We begin with a nanobody that lays its three CDR loops across a helical face of bacteriohemerythrin from Clostridium.

The target: MFNWKEEYSVGVKAIDNQHKELFNLGNMIYNKIKSNNKDKMEDVKLIIKRLHEYTIYHFEYEESLMEKYNYRDYFQHQNSHKDFIDALDNMEDLDMLINQDKALVDMLNFVLEWITKHILKEDMQYKEFFLNKITG

The starting nanobody: QVQLQESGGGLVQPGGSLRLSCAASGLIEHILSMSWYRQAPGKERELVATTYRLIDLTQYADSVKGRFTISRDNAKNTVSLQMNSLKPEDTAVYYCNLYGIYRFKPYDYWGQGTQVTVSS

Predicted starting complex, target first:
Amino acid sequence: MFNWKEEYSVGVKAIDNQHKELFNLGNMIYNKIKSNNKDKMEDVKLIIKRLHEYTIYHFEYEESLMEKYNYRDYFQHQNSHKDFIDALDNMEDLDMLINQDKALVDMLNFVLEWITKHILKEDMQYKEFFLNKITG
Amino acid sequence: QVQLQESGGGLVQPGGSLRLSCAASGLIEHILSMSWYRQAPGKERELVATTYRLIDLTQYADSVKGRFTISRDNAKNTVSLQMNSLKPEDTAVYYCNLYGIYRFKPYDYWGQGTQVTVSS
């Protein structure tokens, strides 16, 4: 169970809502994995695809705001996002060979842990910078 | 950089029990899961049991459900496998696995294995 906490807020409503949706997608994957549904593997793969696509969308949104307002650490954030996507792609490749259920849970664990740490360390750094620049 | 040391293997009669243990040491930034795999002669390595650090979930191969129990001690980075009601089919080299993140990249780390032999 992966619940949004108020301490995760970065002060930008659009970004906070996107972070909430990432947790929502993670919870959907978790609930599907715990089900006894025989077809769960295909459903889990579809939700993981949505999570991956939404993460790319979210990163692009954050980066566009950083670029628009000339955030000083824009390049470091962009590199962190790229490293995460590369790591996720590498995990997806390993799934195919040994155990799909384990690999899917490992990917979920990685994504949720990474997003939480990313919010608390890197995204929090821009909270005050955007405070008076963005309504939302 | 990460080292895994298994212990607890041996020879046991059918119906007996063994407890395997695995301790992880070295530079581990984030542990995602710890698992036990096994490989019988002439067969591919197969997943036996997995426990996850963040997600409260355990998973077992169908062939061991109800007989084997995986447990972890996160403070010591150790994982154990209690094996009850052992069968000759459980004979294999058992490997500890740690799946984790190092420098933002996922890696599998493997122990050297411990032999379990179930023989009458």

Numbering runs sequentially along each chain, not by an antibody scheme. In CDR1, L32 rests on target N109 and F110, and S33 hydrogen-bonds to target K102 and D106. CDR2 gathers around target V105, while CDR3 reaches target N90 and M91. Every structure and outcome here is computed by modelling and comparing interfaces, not measured. Each trial modifies the best design so far, the incumbent.

The first trial is S35R/Y52F, which for this binder is predicted to hinder binding greatly. Binder S35 originally grazes target K102, and binder Y52 lies against target V105. The variant cannot be placed reliably, so its contacts are unknown. Arginine beside a lysine could be repulsive, but that is only an inference.

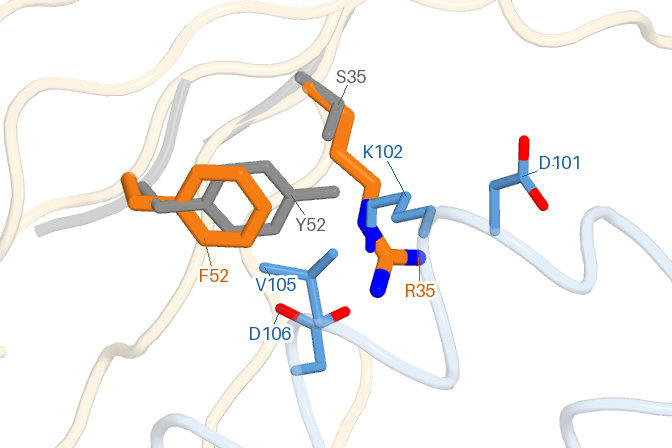
Y52F and S35R, overlaid on the earlier pose near target K102, V105 and D106, with old side chains gray, new ones orange and target residues blue. Throughout, dashed lines are the polar contacts of just the one model drawn; only those that persist from model to model count as bonds in the text.

Swapping in L32R/L57I/Y99N/P106Y is expected to leave a weaker binder. Binder R32 gains a salt bridge to target E113, but gives up leucine's contacts with N109 and F110 and approaches the positive K117. Binder N99 loses the tyrosine's packing, while I57 reaches target Y30 and I33 and Y106 shifts to target L94. The lost packing may outweigh the gains.

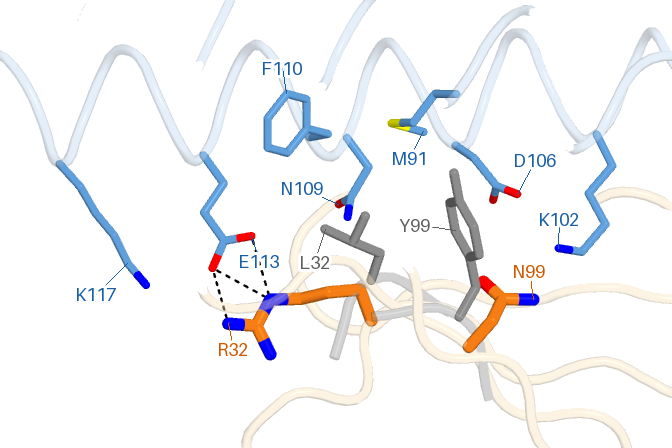
L32R and Y99N among target M91, D106, F110, E113 and K117.

If T50N/D56E/Y99F/P106L is engineered in, the target is predicted to find a far looser partner. In the incumbent, T50 leans on target K102, Y99 on target M91 and D106, and P106 on target N90 and M91. No dependable arrangement emerges for the variant, leaving the cause open.

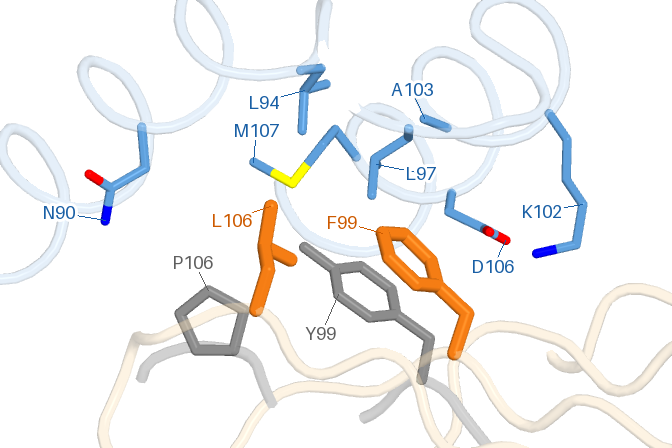
Y99F and P106L with target N90, L94, K102 and D106.

Next comes I31L/L57I/F104G, which seems to help modelled binding. At binder position 57, isoleucine trades target V105 for Y30 and I33, a suitably hydrophobic pair. Binder F104 only skims the surface, whereas G104 makes a backbone hydrogen bond to target N90, perhaps because glycine lets the loop approach. Binder position 31 still just brushes target N109, and binder Y99 gains a hydrogen bond to target D95. All three substitutions enter the incumbent, with the credit undivided.

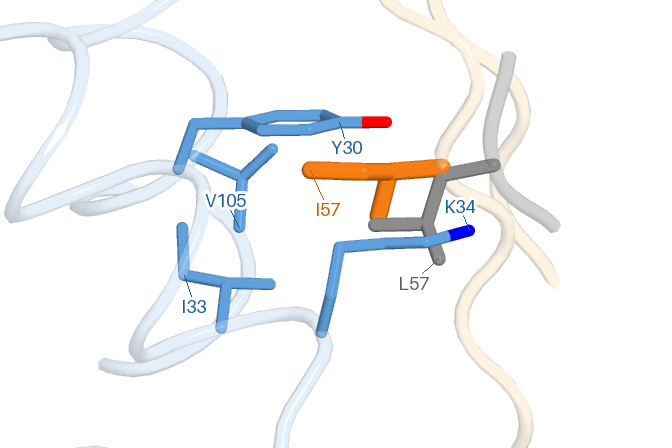
L57I beside target Y30, I33, K34 and V105.

The computed verdict on I57F/P106V is sharply reduced binding. Binder F57 leaves target Y30 and I33 for V105, while binder V106 keeps proline's contacts with target N90 and L94. The visible change is thus at 57, where a ring may fit poorly, though losing proline's stiffness could also matter.

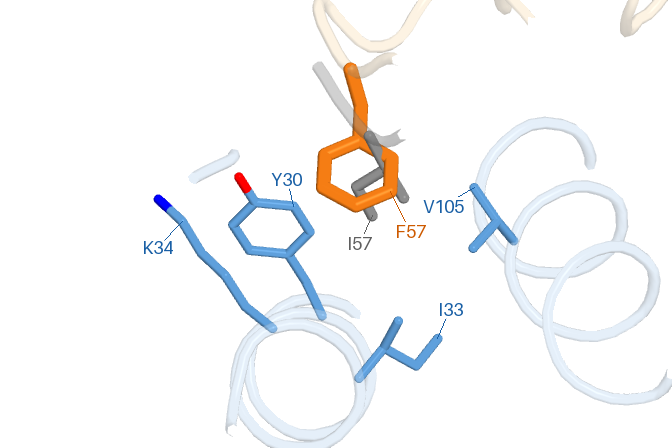
I57F with target Y30, I33, K34 and V105.

The Y99I/G104L change hurts predicted binding. Binder I99 still touches target D106 but has no hydroxyl to offer D95, and binder L104 loses the backbone bond to target N90. New hydrogen bonds from binder H30 to target E113 and K117 apparently do not compensate.

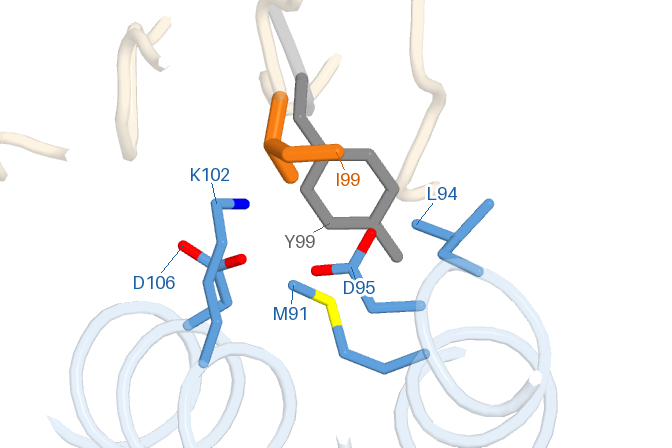
Y99I near target M91, D95 and D106.

For this binder, S35F/I55Y is expected to hinder binding severely. The incumbent's I55 nestles against target L108 and N109, and its S35 sits at the edge of target K102. Two large rings may crowd these places, but the model finds no trustworthy placement to check that against.

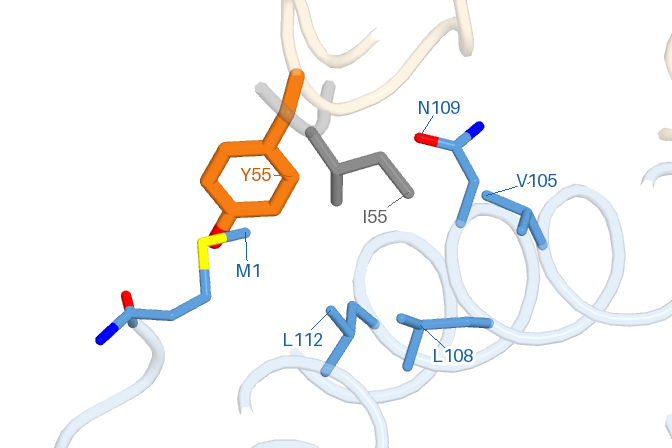
I55Y, overlaid on the earlier pose, by target V105, L108, N109 and L112.

Swapping in Y52F/I55T/Y99N leaves a weaker binder in the prediction. Binder F52 retains tyrosine's packing and adds target K102. The more polar T55 withdraws from target L108 and N109 toward Y30, and binder N99 hydrogen-bonds to target K102 instead of D95. Binder L32 also slips off target N109, so a loosened hold on that helix is a plausible cause.

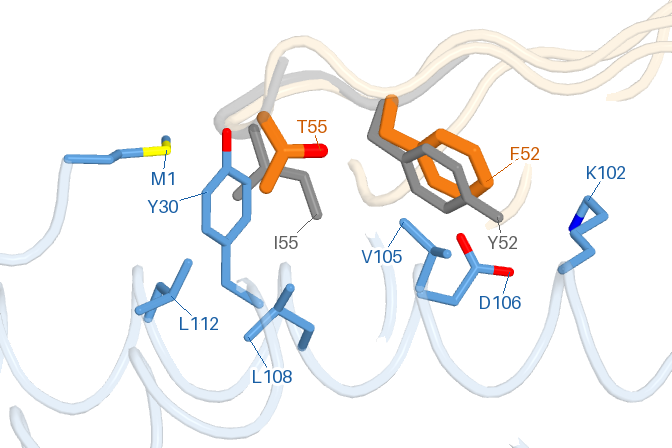
I55T and Y52F with target Y30, K102, V105, D106 and L108.

If Y52L/I55V/G104K is built in, the target should, by computation, find a much looser partner. The substitutions replace the ring lying on target V105 and D106, the isoleucine on L108 and N109, and the glycine bonded to N90. With the variant's position uncertain, we cannot blame any one of them.

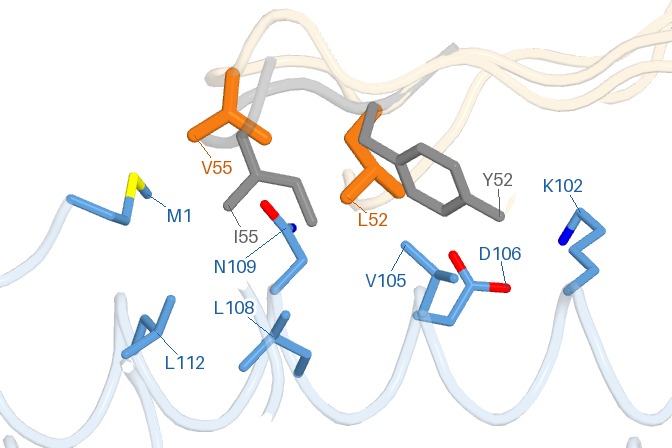
I55V and Y52L, overlaid on the earlier pose, near target V105, D106, L108 and N109.

Now take S33R/D56K/G104Y, which seems to hurt modelled binding badly. All three original residues make hydrogen bonds: S33 to target K102 and D106, and the backbones of D56 and G104 to target K34 and N90 respectively. The variant has no reliable pose, although adding positive charges near two target lysines is a reasonable suspect.

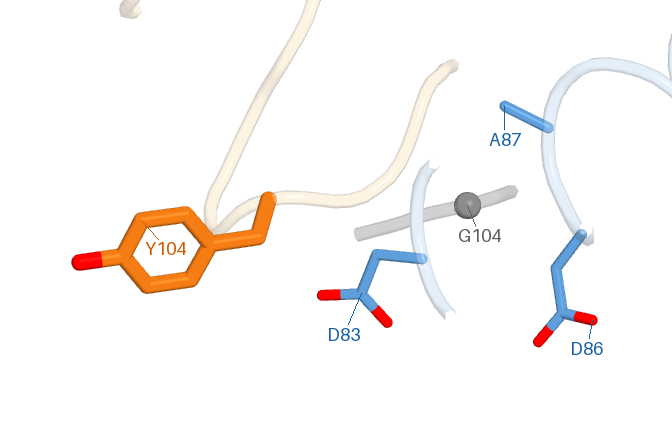
G104Y, overlaid on the earlier pose, beside target D83, D86 and A87.

The verdict on H30F/I101V is improved predicted binding. Binder H30 has no consistent partner in the incumbent, but F30 settles against target F110, E113, W114 and K117. A nonpolar ring plausibly suits those two aromatics and the carbon stems of their charged neighbours. The smaller binder V101 keeps target F110 and releases M91. We carry both substitutions forward.

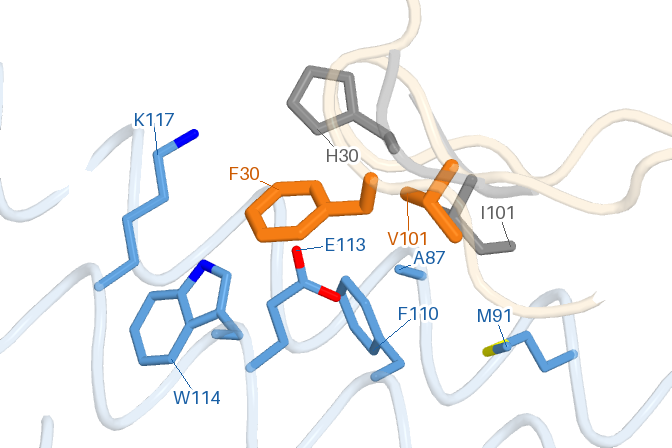
I101V and H30F among target M91, F110, E113, W114 and K117.

The S33A/T50S/D56N/Y99W change is computed to hurt binding greatly. Without a hydroxyl, binder A33 cannot keep the hydrogen bonds to target K102 and D106. Binder S50 hardly reaches target K102, N56 drops aspartate's hydrogen bond to target Y30, and W99 keeps its packing but loses the bond to target D95. These losses probably add up.

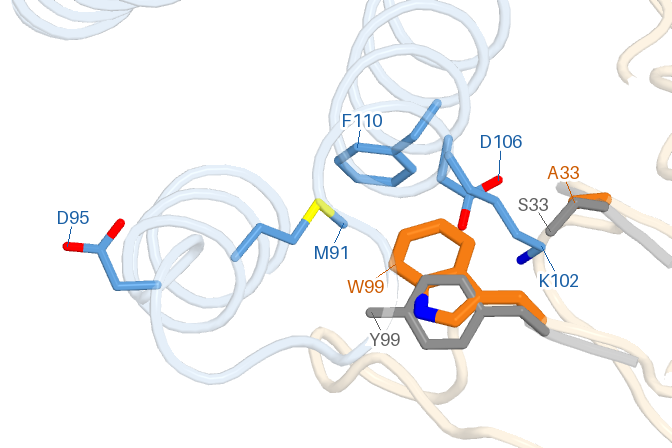
Y99W and S33A with target M91, D95, K102 and D106.

For this binder, R53K/L54I/I55V/Y99D is predicted to help binding. Binder K53 preserves the salt bridge to target E113, and I54 adds packing against target L112. The backbones of binder 53 and 55 now join that of 54 in hydrogen-bonding to target N109, suggesting a better-seated loop. Binder D99 exchanges tyrosine's contacts for a salt bridge to target K102, despite the nearby negative D106. This becomes the incumbent. Notice that I55V also appeared in a losing trial: a group's fate need not be each member's.

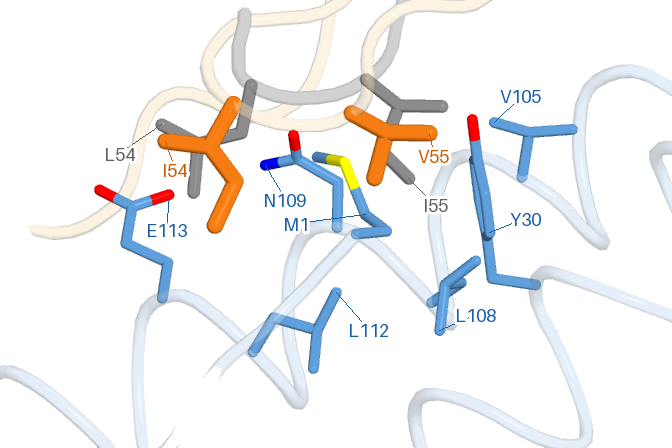
I55V and L54I near target Y30, V105, L108, N109, L112 and E113.

Swapping in K53G/D108N is expected to leave a far weaker binder. Binder position 108 makes no steady contact before or after, which points toward 53 without proving it. Glycine there loses the salt bridge and packing with target E113, as well as the backbone bond to N109. Binder D56 also lets go of target Y30.

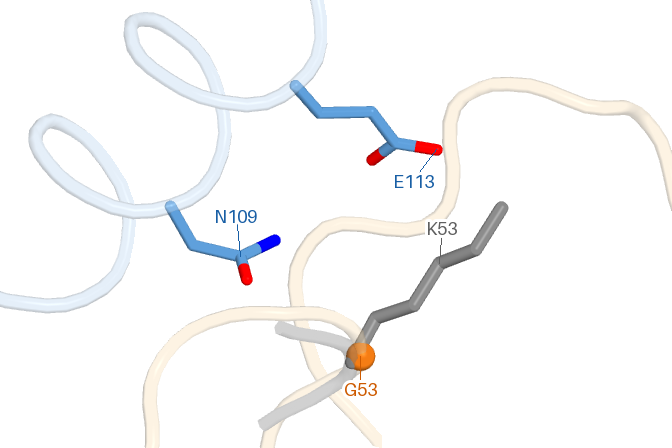
K53G beside target N109 and E113.

If F30H/L32M/Y52R/D99N is engineered in, the target is predicted to find a much looser partner. Binder H30 keeps only target F110 from phenylalanine's patch, and M32 shifts from target D106 toward M107. Binder R52 leaves target V105 and D106 to pair with E113, possibly competing with binder K53, which loses its packing there. Binder N99 trades the salt bridge for a hydrogen bond to target D106. The incumbent stays.

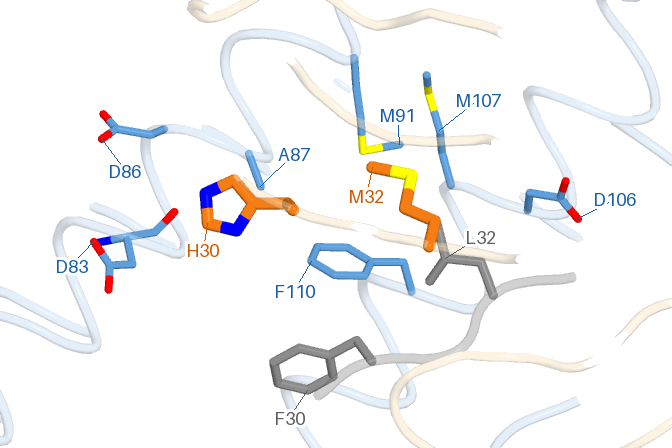
L32M and F30H with target A87, D106, M107 and F110.

The best design overall therefore carries H30F/I31L/R53K/L54I/I55V/L57I/Y99D/I101V/F104G. Its interface is modelled with confidence, and its predicted binding is far better than the starting design's.

Its sequence: QVQLQESGGGLVQPGGSLRLSCAASGLIEFLLSMSWYRQAPGKERELVATTYKIVDITQYADSVKGRFTISRDNAKNTVSLQMNSLKPEDTAVYYCNLDGVYRGKPYDYWGQGTQVTVSS

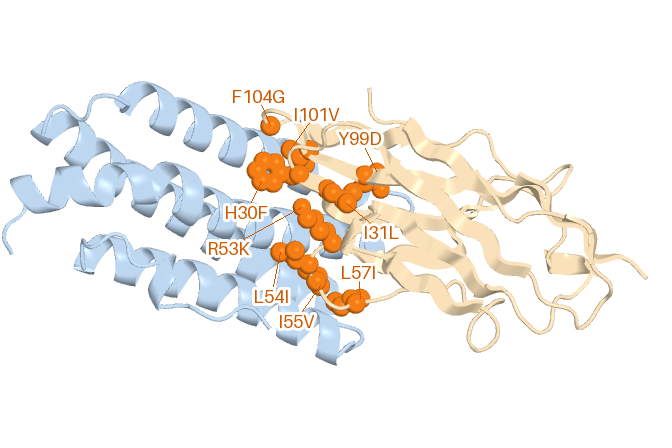
The whole final complex, with the target pale blue, the binder pale orange and side chains that differ from the start as orange spheres.

So what does this target want? Remembering that no substitution was tried alone, the predictions favor a binder that grips the target helix from K102 to K117. In CDR1, that means phenylalanine at 30 against target F110 and W114, leucine at 32 on target F110, and a small hydroxyl at 33 for target K102 and D106. In CDR2, it means an aromatic at 52 over target V105, a positive charge at 53 for target E113, and aspartate at 56 for target Y30. Compact, branched hydrophobics at binder 54, 55 and 57 cover target L112, L108, Y30 and I33, while the loop's backbone engages N109. In CDR3, aspartate at 99 can pair with target K102, a small hydrophobic at 101 meets target F110, and glycine at 104 offers its backbone to target A87 and N90.

The predictions disfavor combinations that put bulk at binder 35 or 104, place rings at 55 or 57, or remove the hydroxyl at 33, the ring at 52 or the charge at 53.